# Antibody variants against a Hyphomonas TIGR02301 family protein

Target, a TIGR02301 family protein from Hyphomonas sp.: MYKARFHGLLLSALLMAGASAAQGTLPLRGPDYFRDASELASTLGSAHAIRVRCNGREDQYWRQYMADMLSYEAPNRGALRTSLVDQFNDAYQDVSRQYLSCDNNAVEAEARYARQGQEISERMAMHYFPKRPD

Starting antibody Fv, numbered sequentially along each chain: VH: EVQLVESGAEVKKPGSSVKVSCKASGDTFSKDAISWVRQAPGQGLEWMGGIDLLFLVENYAQKFQGRVTITADESTSTAYMELSSLRSEDTAVYYCARLDPYATFKNGYISSEDVWGQGTTVTVSS VL: QSALTQPASVSGSLGQSVTISCTGSSSNIGGRGYVSWYQQHPGKAPNLMIYDSNRASGVSNRFSGSKSGNTASLTISGLQAEDEADYYCSSKVKSVAYVFGGGTKLTVL

Backbone model:
């Protein structure tokens, strides 16, 4: 079956953001950042619901991506981590109710979620790597 | 096939602690959250708490907050529930369970995937 | 409190229908949370029957679940002797957070 996935840039962008944090400099995170992280969590949960519907619980691709994102964006237990996980699980539940079978509509929806997630992740990477000096 | 196998029965004194283990087999432990549910003799089911092992998020029923700690070791596919300051009212069967009820298609079939351990009897008496 | 309220017992005759209610609040049944129904025979672990109005694998179409507002309902039609058991509703509240009802003893007459 078709397996939507992020093409190679996405995990690299998040890892680079994590590396910057480990080196002791991190851009100020504002409301736009939290909006993007929340939207990404919801998008990953939505994609995961369809992946599970089509391939079964054994396919953890989007859930593992969420876990990796949490390790860099919300590494400590606390309100942010819990909020992002709740948004992932809420979206998972909502989309599971919406797509009751693995048909063409479901496959196309997962592809849209994957594209949306990639766009959000690229936007978040821009927030971590501020504009370069000219 | 997924199975959850719990540790053996325990007899404890009031004021002590008990730690029950729950080992998963057949499926990756990190695919879902694990919950702990207890049932006192002749009583109903009571959710105590749970943990998502991949996302590292846990929650506890308010009744048990401060007395229950739920942990896990993914390398051994084992979850643990520790209940402290035991009282006679804590005498119960303690189940671990995956409570995520959503069906999946797998090779064209819908299946439901709740899984319960066999239960661990904990008896608290002087 | 977030506890779900069920009648302590219900009864019905062979071949008839019964409905078991489960009343909660807007923070559980009345909100986003899905509702599940479990059947438990004496000495055994519970078995999932209904989740979010869907039947679990292998469950007879005599079992159906629904909800309206803060109340969920399990309906069992065509009662058979083996339906005599304890029935529990549960509701997901949030990530890794559930509540159970007190249970209902179904007696088949």
């Amino acid at each position: 079956m078709y397996k939507a996935r992020f093409h190679g840039l996405l995990l690299s962008a998040l890892l680079m953001a994590g590396a910057s944090a480990a080196q002791g400099t991190l851009p100020l995170r504002g409301p736009d950042y939290f909006r993007d992280a929340s939207e990404l969590a919801s998008t990953l949960g939505s994609a995961h619901a369809i992946r599970v519907r089509c391939n079964g619980r054994e396919d953890q691709y989007w859930r593992q991506y969420m876990a990796d994102m949490l390790s860099y964006e919300a590494p400590n237990r606390g309100a942010l981590r819990t909020s992002l996980v709740d948004q992932f699980n809420d979206a998972y539940q909502d989309v599971s109710r919406q797509y009751l079978s693995c048909d063409n509509n479901a496959v196309e929806a997962e592809a849209r979620y994957a594209r949306q997630g990639q766009e959000i992740s690229e936007r978040m990477a821009m927030h971590y790597f501020p504009k370069r000096p000219d | 096939e997924v199975q959850l196998v719990e540790s053996g029965a325990e007899v404890k004194k009031p004021g002590s602690s008990v730690k029950v283990s729950c080992k998963a087999s057949g499926d990756t432990f990190s695919k879902d959250a694990i919950s702990w549910v207890r049932q006192a003799p002749g009583q109903g089911l009571e959710w105590m708490g749970g943990i998502d092992l991949l996302f590292l998020v846990e929650n506890y029923a308010q009744k048990f907050q401060g007395r229950v700690t739920i942990t896990a070791d993914e390398s051994t596919s084992t979850a643990y529930m520790e209940l402290s300051s035991l009282r006679s009212e804590d005498t119960a069967v303690y189940y671990c369970a995956r409570l995520d009820p959503y069906a999946t298609f797998k090779n064209g079939y819908i299946s439901s995937e709740d899984v319960w351990g066999q239960g661990t009897t904990v008896t608290v008496s002087s | 409190q977030s506890a779900l309220t069920q009648p302590a017992s219900v009864s019905g005759s062979l071949g008839q229908s019964v409905t078991i209610s489960c009343t909660g609040s807007s923070s559980n049944i009345g909100g986003r949370g899905y509702v599940s129904w479990y059947q438990q025979h004496p000495g055994k672990a519970p078995n999932l029957m209904i989740y979010d109005s869907n039947r679990a694998s292998g469950v007879s179409n005599r079992f159906s679940g629904s909800k309206s507002g803060n109340t969920a309902s399990l309906t069992i039609s065509g009662l058979q002797a083996e339906d005599e058991a304890d029935y529990y509703c549960s509701s997901k509240v949030k990530s890794v957070a559930y509540v159970f009802g007190g249970g209902t003893k179904l007696t088949v007459l």

All structures and binding outcomes here are computed, and none has been measured.

## Step 1: heavy Phe105Pro / light Lys94Tyr

Q: What happens with a proline in CDR-H3 and a tyrosine in CDR-L3?

A: Predicted binding is improved, and this variant becomes the parent sequence, the basis for further mutations. Heavy Phe105 rests against target Arg53, whereas proline only brushes target Gly56. Light position 94 stays peripheral, while light Tyr34 gains packing against target Arg97. These contacts do not clearly explain the gain.

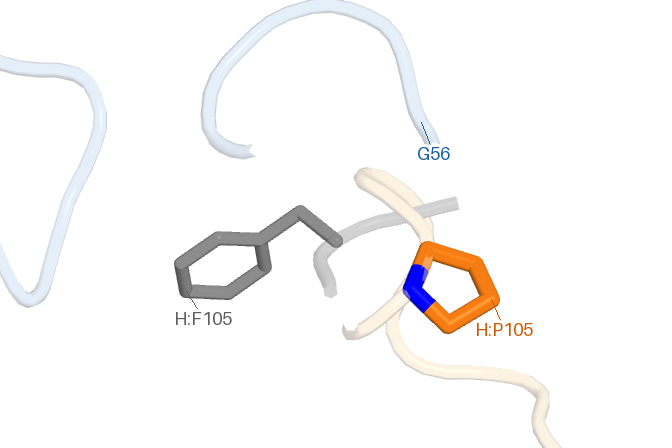
Heavy Phe105Pro near target Gly56, with the old binder overlaid on the new pose, the old side chain gray, the new one orange and the target blue. In every panel, a dashed line is a polar contact in that particular model; the discussion ignores those that don't recur across predictions.

## Step 2: heavy Asp100Trp / heavy Tyr102Trp

Q: How do two tryptophans fare in CDR-H3?

A: They bring a large predicted loss, so the parent sequence stays. Heavy position 100 loses its hydrogen bond and packing with target Tyr92. Heavy Tyr102 lies against target Ser96, Arg97 and Leu100, but tryptophan merely grazes target Arg57 and Arg63. The larger rings may not fit this loop arrangement.

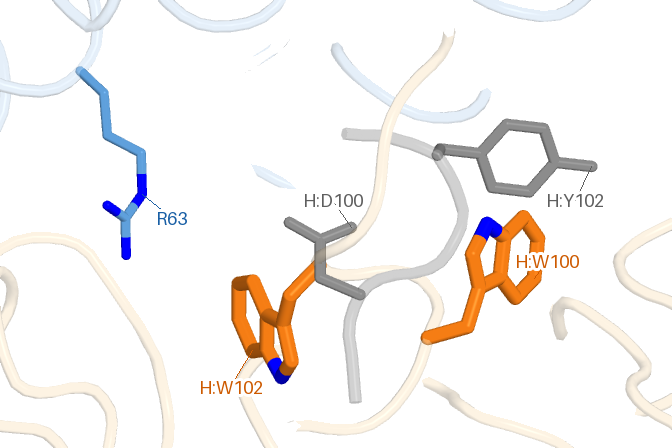
Heavy Asp100Trp / Tyr102Trp with target Arg63, the old binder overlaid on the new pose.

## Step 3: heavy Leu54Lys / light Arg32Asn

Q: Suppose CDR-H2 gains a positive charge while CDR-L1 gives one up. What follows?

A: Computed binding goes down sharply, and both mutations are dropped. In the parent sequence, heavy Leu54 sits against target Arg63 and Ala67, and light Arg32 forms salt bridges with target Asp90 and Asp94. The variant cannot be placed reliably, so repulsion from target Arg63 and missing salt bridges are only possible causes.

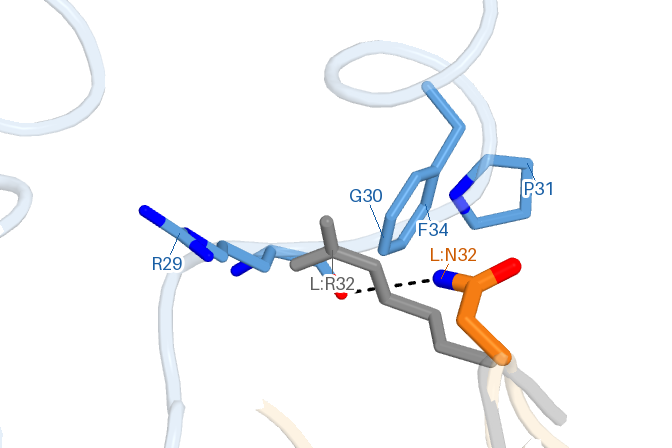
Light Arg32Asn with target Arg29, Gly30, Pro31 and Phe34, the old binder overlaid on the new pose.

## Step 4: heavy Lys31Gly / heavy Lys106Gly

Q: What if lysines in CDR-H1 and CDR-H3 become glycines?

A: Predicted binding is greatly reduced, and the parent sequence stands. Heavy position 31 loses packing with target Gln60 and a backbone hydrogen bond to target Arg63. Heavy position 106 hardly meets the target before or after. Glycine may also loosen both loops.

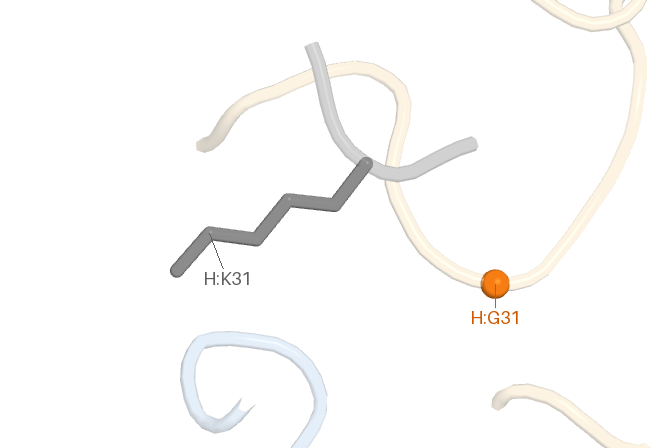
Heavy Lys31Gly, the old binder overlaid on the new pose, with no target residue near enough to draw.

## Step 5: heavy Glu58Val

Q: What does valine do in place of this CDR-H2 glutamate?

A: It gives a predicted loss and is not kept. The salt bridge to target Arg77 disappears, and valine finds no lasting contact. Although heavy Glu113 gains a bridge to target Arg57, this lone mutation suggests that the original charge pair is useful.

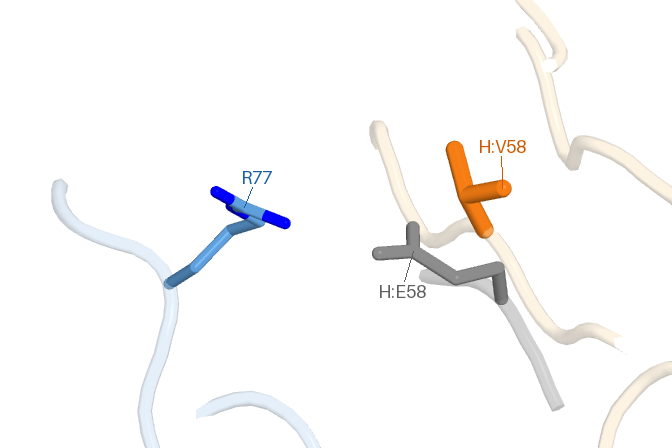
Heavy Glu58Val with target Arg77.

## Step 6: light Lys92Tyr

Q: And tyrosine in place of this CDR-L3 lysine?

A: Computed binding goes up, and the mutation joins the parent sequence. Lysine only skims target Gln93, whereas tyrosine packs against target Asn89 and hydrogen-bonds to it. A rigid ring with a hydroxyl plausibly suits this polar helix face. Backbone hydrogen bonds also appear from heavy Pro101 to target Gln93 and from light Gly33 to target Arg97.

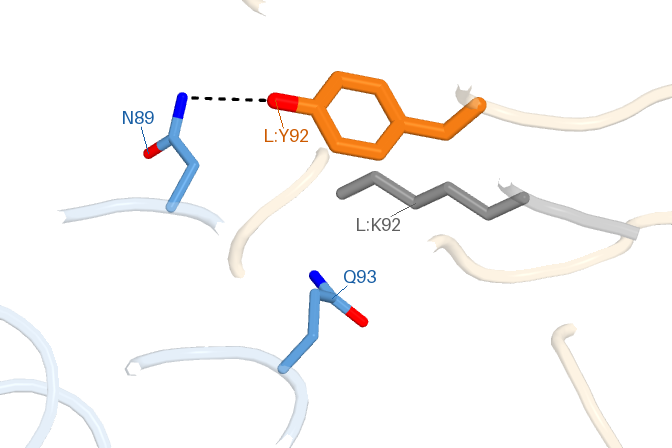
Light Lys92Tyr with target Asn89 and Gln93.

## Step 7: heavy Asp52Ala / light Tyr51Arg

Q: What comes of an alanine in CDR-H2 and an arginine in the light framework?

A: The result is a large predicted loss, and neither is retained. Alanine cannot make the salt bridge that joins heavy Asp52 to target Arg63, while light Tyr51 has only a glancing contact with target Gln93 to lose. The missing bridge is a reasonable suspect, but the variant's pose is too uncertain to tell.

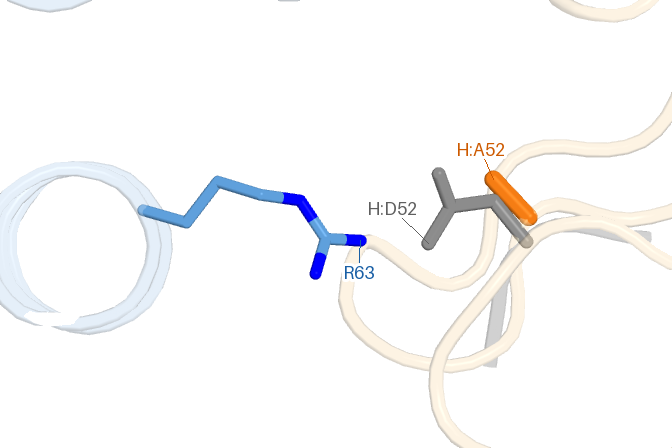
Heavy Asp52Ala with target Arg63.

## Step 8: heavy Leu56Tyr / heavy Glu58Asn

Q: How does CDR-H2 respond to a ring and a neutral amide?

A: Predicted binding is much reduced, leaving the parent sequence in place. Heavy position 56 remains at the fringe of target Arg77 and Arg81, and asparagine gives up the salt bridge to target Arg77. As in step 5, the acid seems to matter, though tyrosine may share the blame.

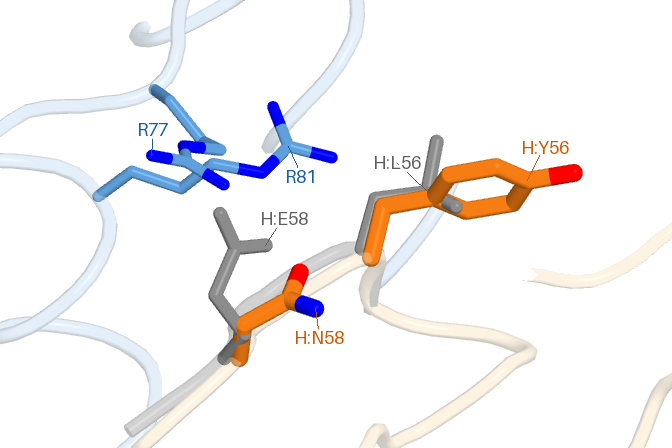
Heavy Leu56Tyr / Glu58Asn with target Arg77 and Arg81.

## Step 9: heavy Pro105Ile / light Tyr94Lys

Q: What if CDR-H3 takes an isoleucine and CDR-L3 returns to lysine at position 94?

A: This is a predicted gain, and both enter the parent sequence. Isoleucine keeps the backbone hydrogen bond to target Arg53, and lysine settles against target Asp86, whose charge may suit it. New hydrogen bonds link heavy Tyr102 to target Arg63 and heavy Ser111 to the backbone of target Arg57. Removing proline may let the loop adjust, but the two mutations' effects cannot be separated.

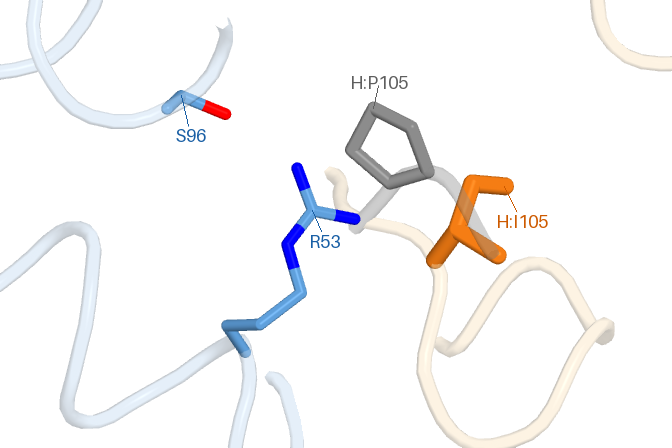
Heavy Pro105Ile with target Arg53 and Ser96.

## Step 10: heavy Leu54Ala / light Tyr34Asp

Q: Where does a smaller side chain in CDR-H2, with an acid in CDR-L1, take us?

A: Computed binding goes far down, and the pair is discarded. Leucine covers target Arg63, Gln64 and Ala67, a patch that alanine scarcely reaches. Light Asp34 gains a salt bridge to target Arg97, but light Asp52 loses its own, so the new bridge probably offers little compensation.

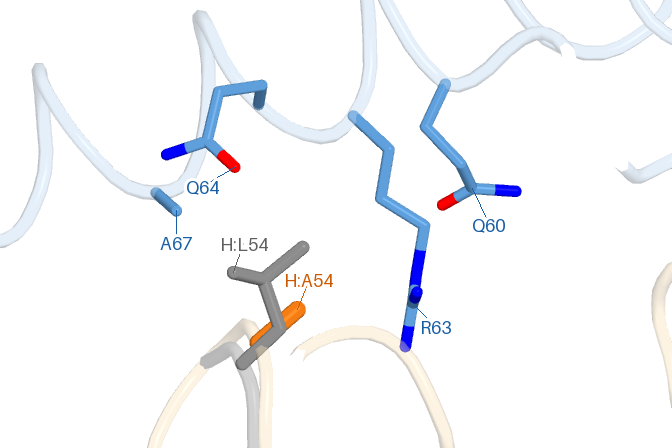
Heavy Leu54Ala with target Gln60, Arg63, Gln64 and Ala67.

## Step 11: heavy Asp52Ala / heavy Tyr102His

Q: What about the CDR-H2 alanine from step 7, now with histidine in CDR-H3?

A: Predicted binding is strongly reduced, and the parent sequence holds. Histidine preserves tyrosine's packing with target Phe88 and Tyr92 and its hydrogen bond to target Asn89. Both mutated positions, however, let go of target Arg63, which points to that arginine as an anchor.

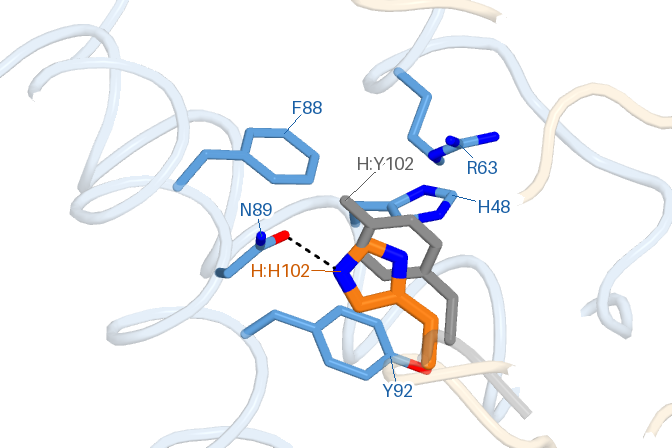
Heavy Tyr102His with target His48, Arg63, Phe88, Asn89 and Tyr92.

## Step 12: heavy Asp100Gly / heavy Ser111Asp

Q: What happens when an aspartate moves along CDR-H3?

A: A large predicted loss follows, and the variant is set aside. In the current parent sequence, heavy Asp100 forms a salt bridge with target Arg57, and heavy Ser111 hydrogen-bonds to that residue's backbone. Neither replacement holds a contact. Net charge is the same, so placement or loop shape presumably matters.

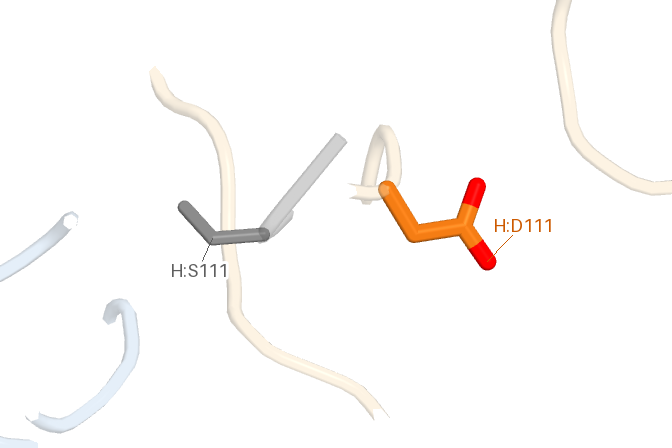
Heavy Ser111Asp, the old binder overlaid on the new pose, with no target residue near enough to draw.

## Step 13: heavy Ala103Met / light Asp52Trp

Q: How do larger, hydrophobic residues fare in CDR-H3 and CDR-L2?

A: Predicted binding is essentially unchanged, and the parent sequence is kept. Heavy position 103 stays in marginal contact with target Tyr92. Light position 52 trades its salt bridge with target Arg97 for packing against it. Aromatic rings can pair well with arginine, which may make the exchange roughly even.

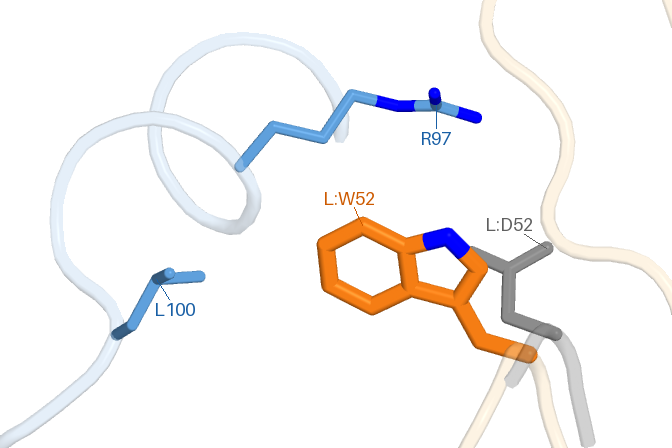
Light Asp52Trp with target Arg97 and Leu100.

## Step 14: heavy Asp52Phe / light Ser95Glu

Q: What do you expect from phenylalanine in CDR-H2 and glutamate in CDR-L3?

A: Computed binding goes down steeply, and neither is carried forward. Phenylalanine cannot form the salt bridge to target Arg63. Light Ser95 hydrogen-bonds to target Asp86, which could repel a glutamate. No dependable pose emerges, so both explanations are tentative.

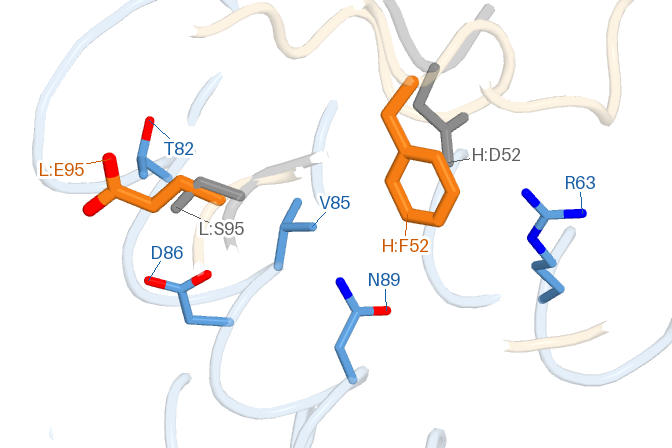
Heavy Asp52Phe / light Ser95Glu with target Arg63, Thr82, Val85, Asp86 and Asn89.

## Step 15: heavy Arg98Glu / heavy Ser112Glu

Q: What do two glutamates do in CDR-H3?

A: They produce a large predicted loss and are dropped. The charges look favorable: heavy Arg98 no longer sits near target Arg57, and heavy position 112 goes from packing against that arginine to a salt bridge. Yet heavy Glu98 has no stable partner, and heavy Tyr102 loses its hold on target Arg63 and Phe88. The loop may have shifted at a greater cost than the bridge repays.

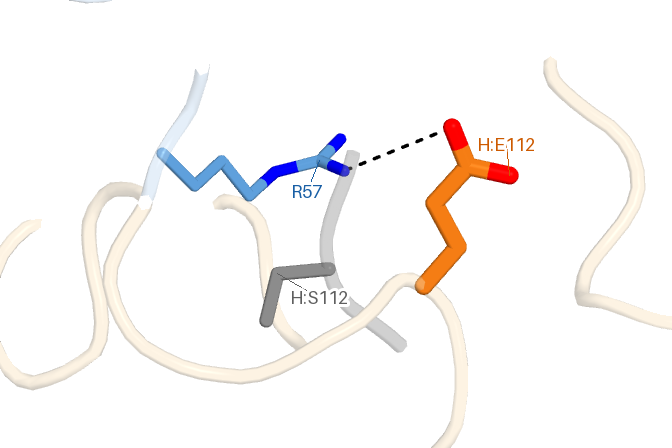
Heavy Ser112Glu with target Arg57.

## Step 16: heavy Leu56Val / light Tyr92Val

Q: What if CDR-H2 and CDR-L3 each receive a valine?

A: Predicted binding is greatly reduced, so the parent sequence remains. Heavy position 56 loses its packing against target Arg77, and light position 92 its hydrogen bond to target Asn89. CDR-H3 also loses hydrogen bonds to target Arg53 and Arg57. Valine may be too short at either site.

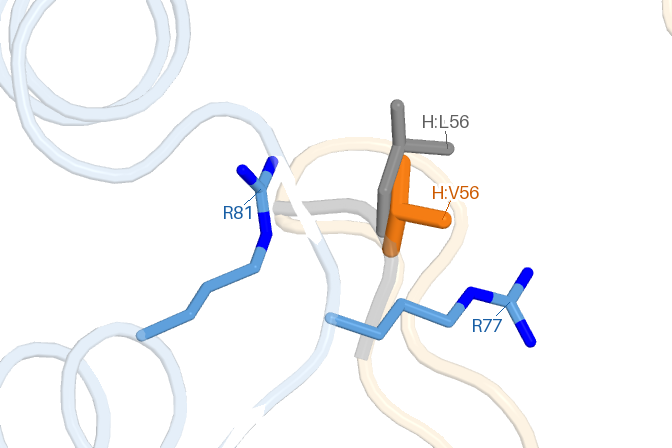
Heavy Leu56Val with target Arg77 and Arg81.

## Heavy Phe105Ile / light Lys92Tyr

The best-ranked variant is the one from step 9: VH: EVQLVESGAEVKKPGSSVKVSCKASGDTFSKDAISWVRQAPGQGLEWMGGIDLLFLVENYAQKFQGRVTITADESTSTAYMELSSLRSEDTAVYYCARLDPYATIKNGYISSEDVWGQGTTVTVSS VL: QSALTQPASVSGSLGQSVTISCTGSSSNIGGRGYVSWYQQHPGKAPNLMIYDSNRASGVSNRFSGSKSGNTASLTISGLQAEDEADYYCSSYVKSVAYVFGGGTKLTVL

It differs from the start by heavy Phe105Ile / light Lys92Tyr, with a large predicted gain and a confidently modelled interface.

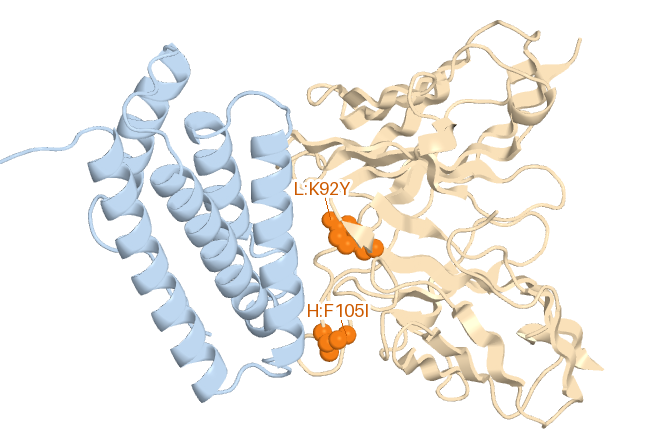
The whole final complex, with the target pale blue, the binder pale orange and the side chains that differ from the start as orange spheres.

What does this target want from a binder? The predictions favor well-placed acids facing its arginines: heavy Asp52 at target Arg63, heavy Glu58 at target Arg77, and heavy Asp32 and Asp100 at target Arg57. Conversely, light Arg32 meets target Asp90 and Asp94.

They also favor hydrophobic side chains at heavy positions 54 to 57, with heavy Phe55, never varied here, lying against target Met66, Leu70, Val85 and Phe88. Tyrosines at heavy 102 and light 92 suit the area around target Asn89, and small hydroxyl side chains at heavy 111 and light 95 supply hydrogen bonds.

The predictions disfavor variants that remove the heavy acids at 52, 58 or 100, shorten the CDR-H2 leucines, or put glycines, tryptophans or new acids at the tested CDR-H3 sites. Most of this evidence comes from paired mutations, so the clearest individual preferences are glutamate at heavy 58 and tyrosine at light 92.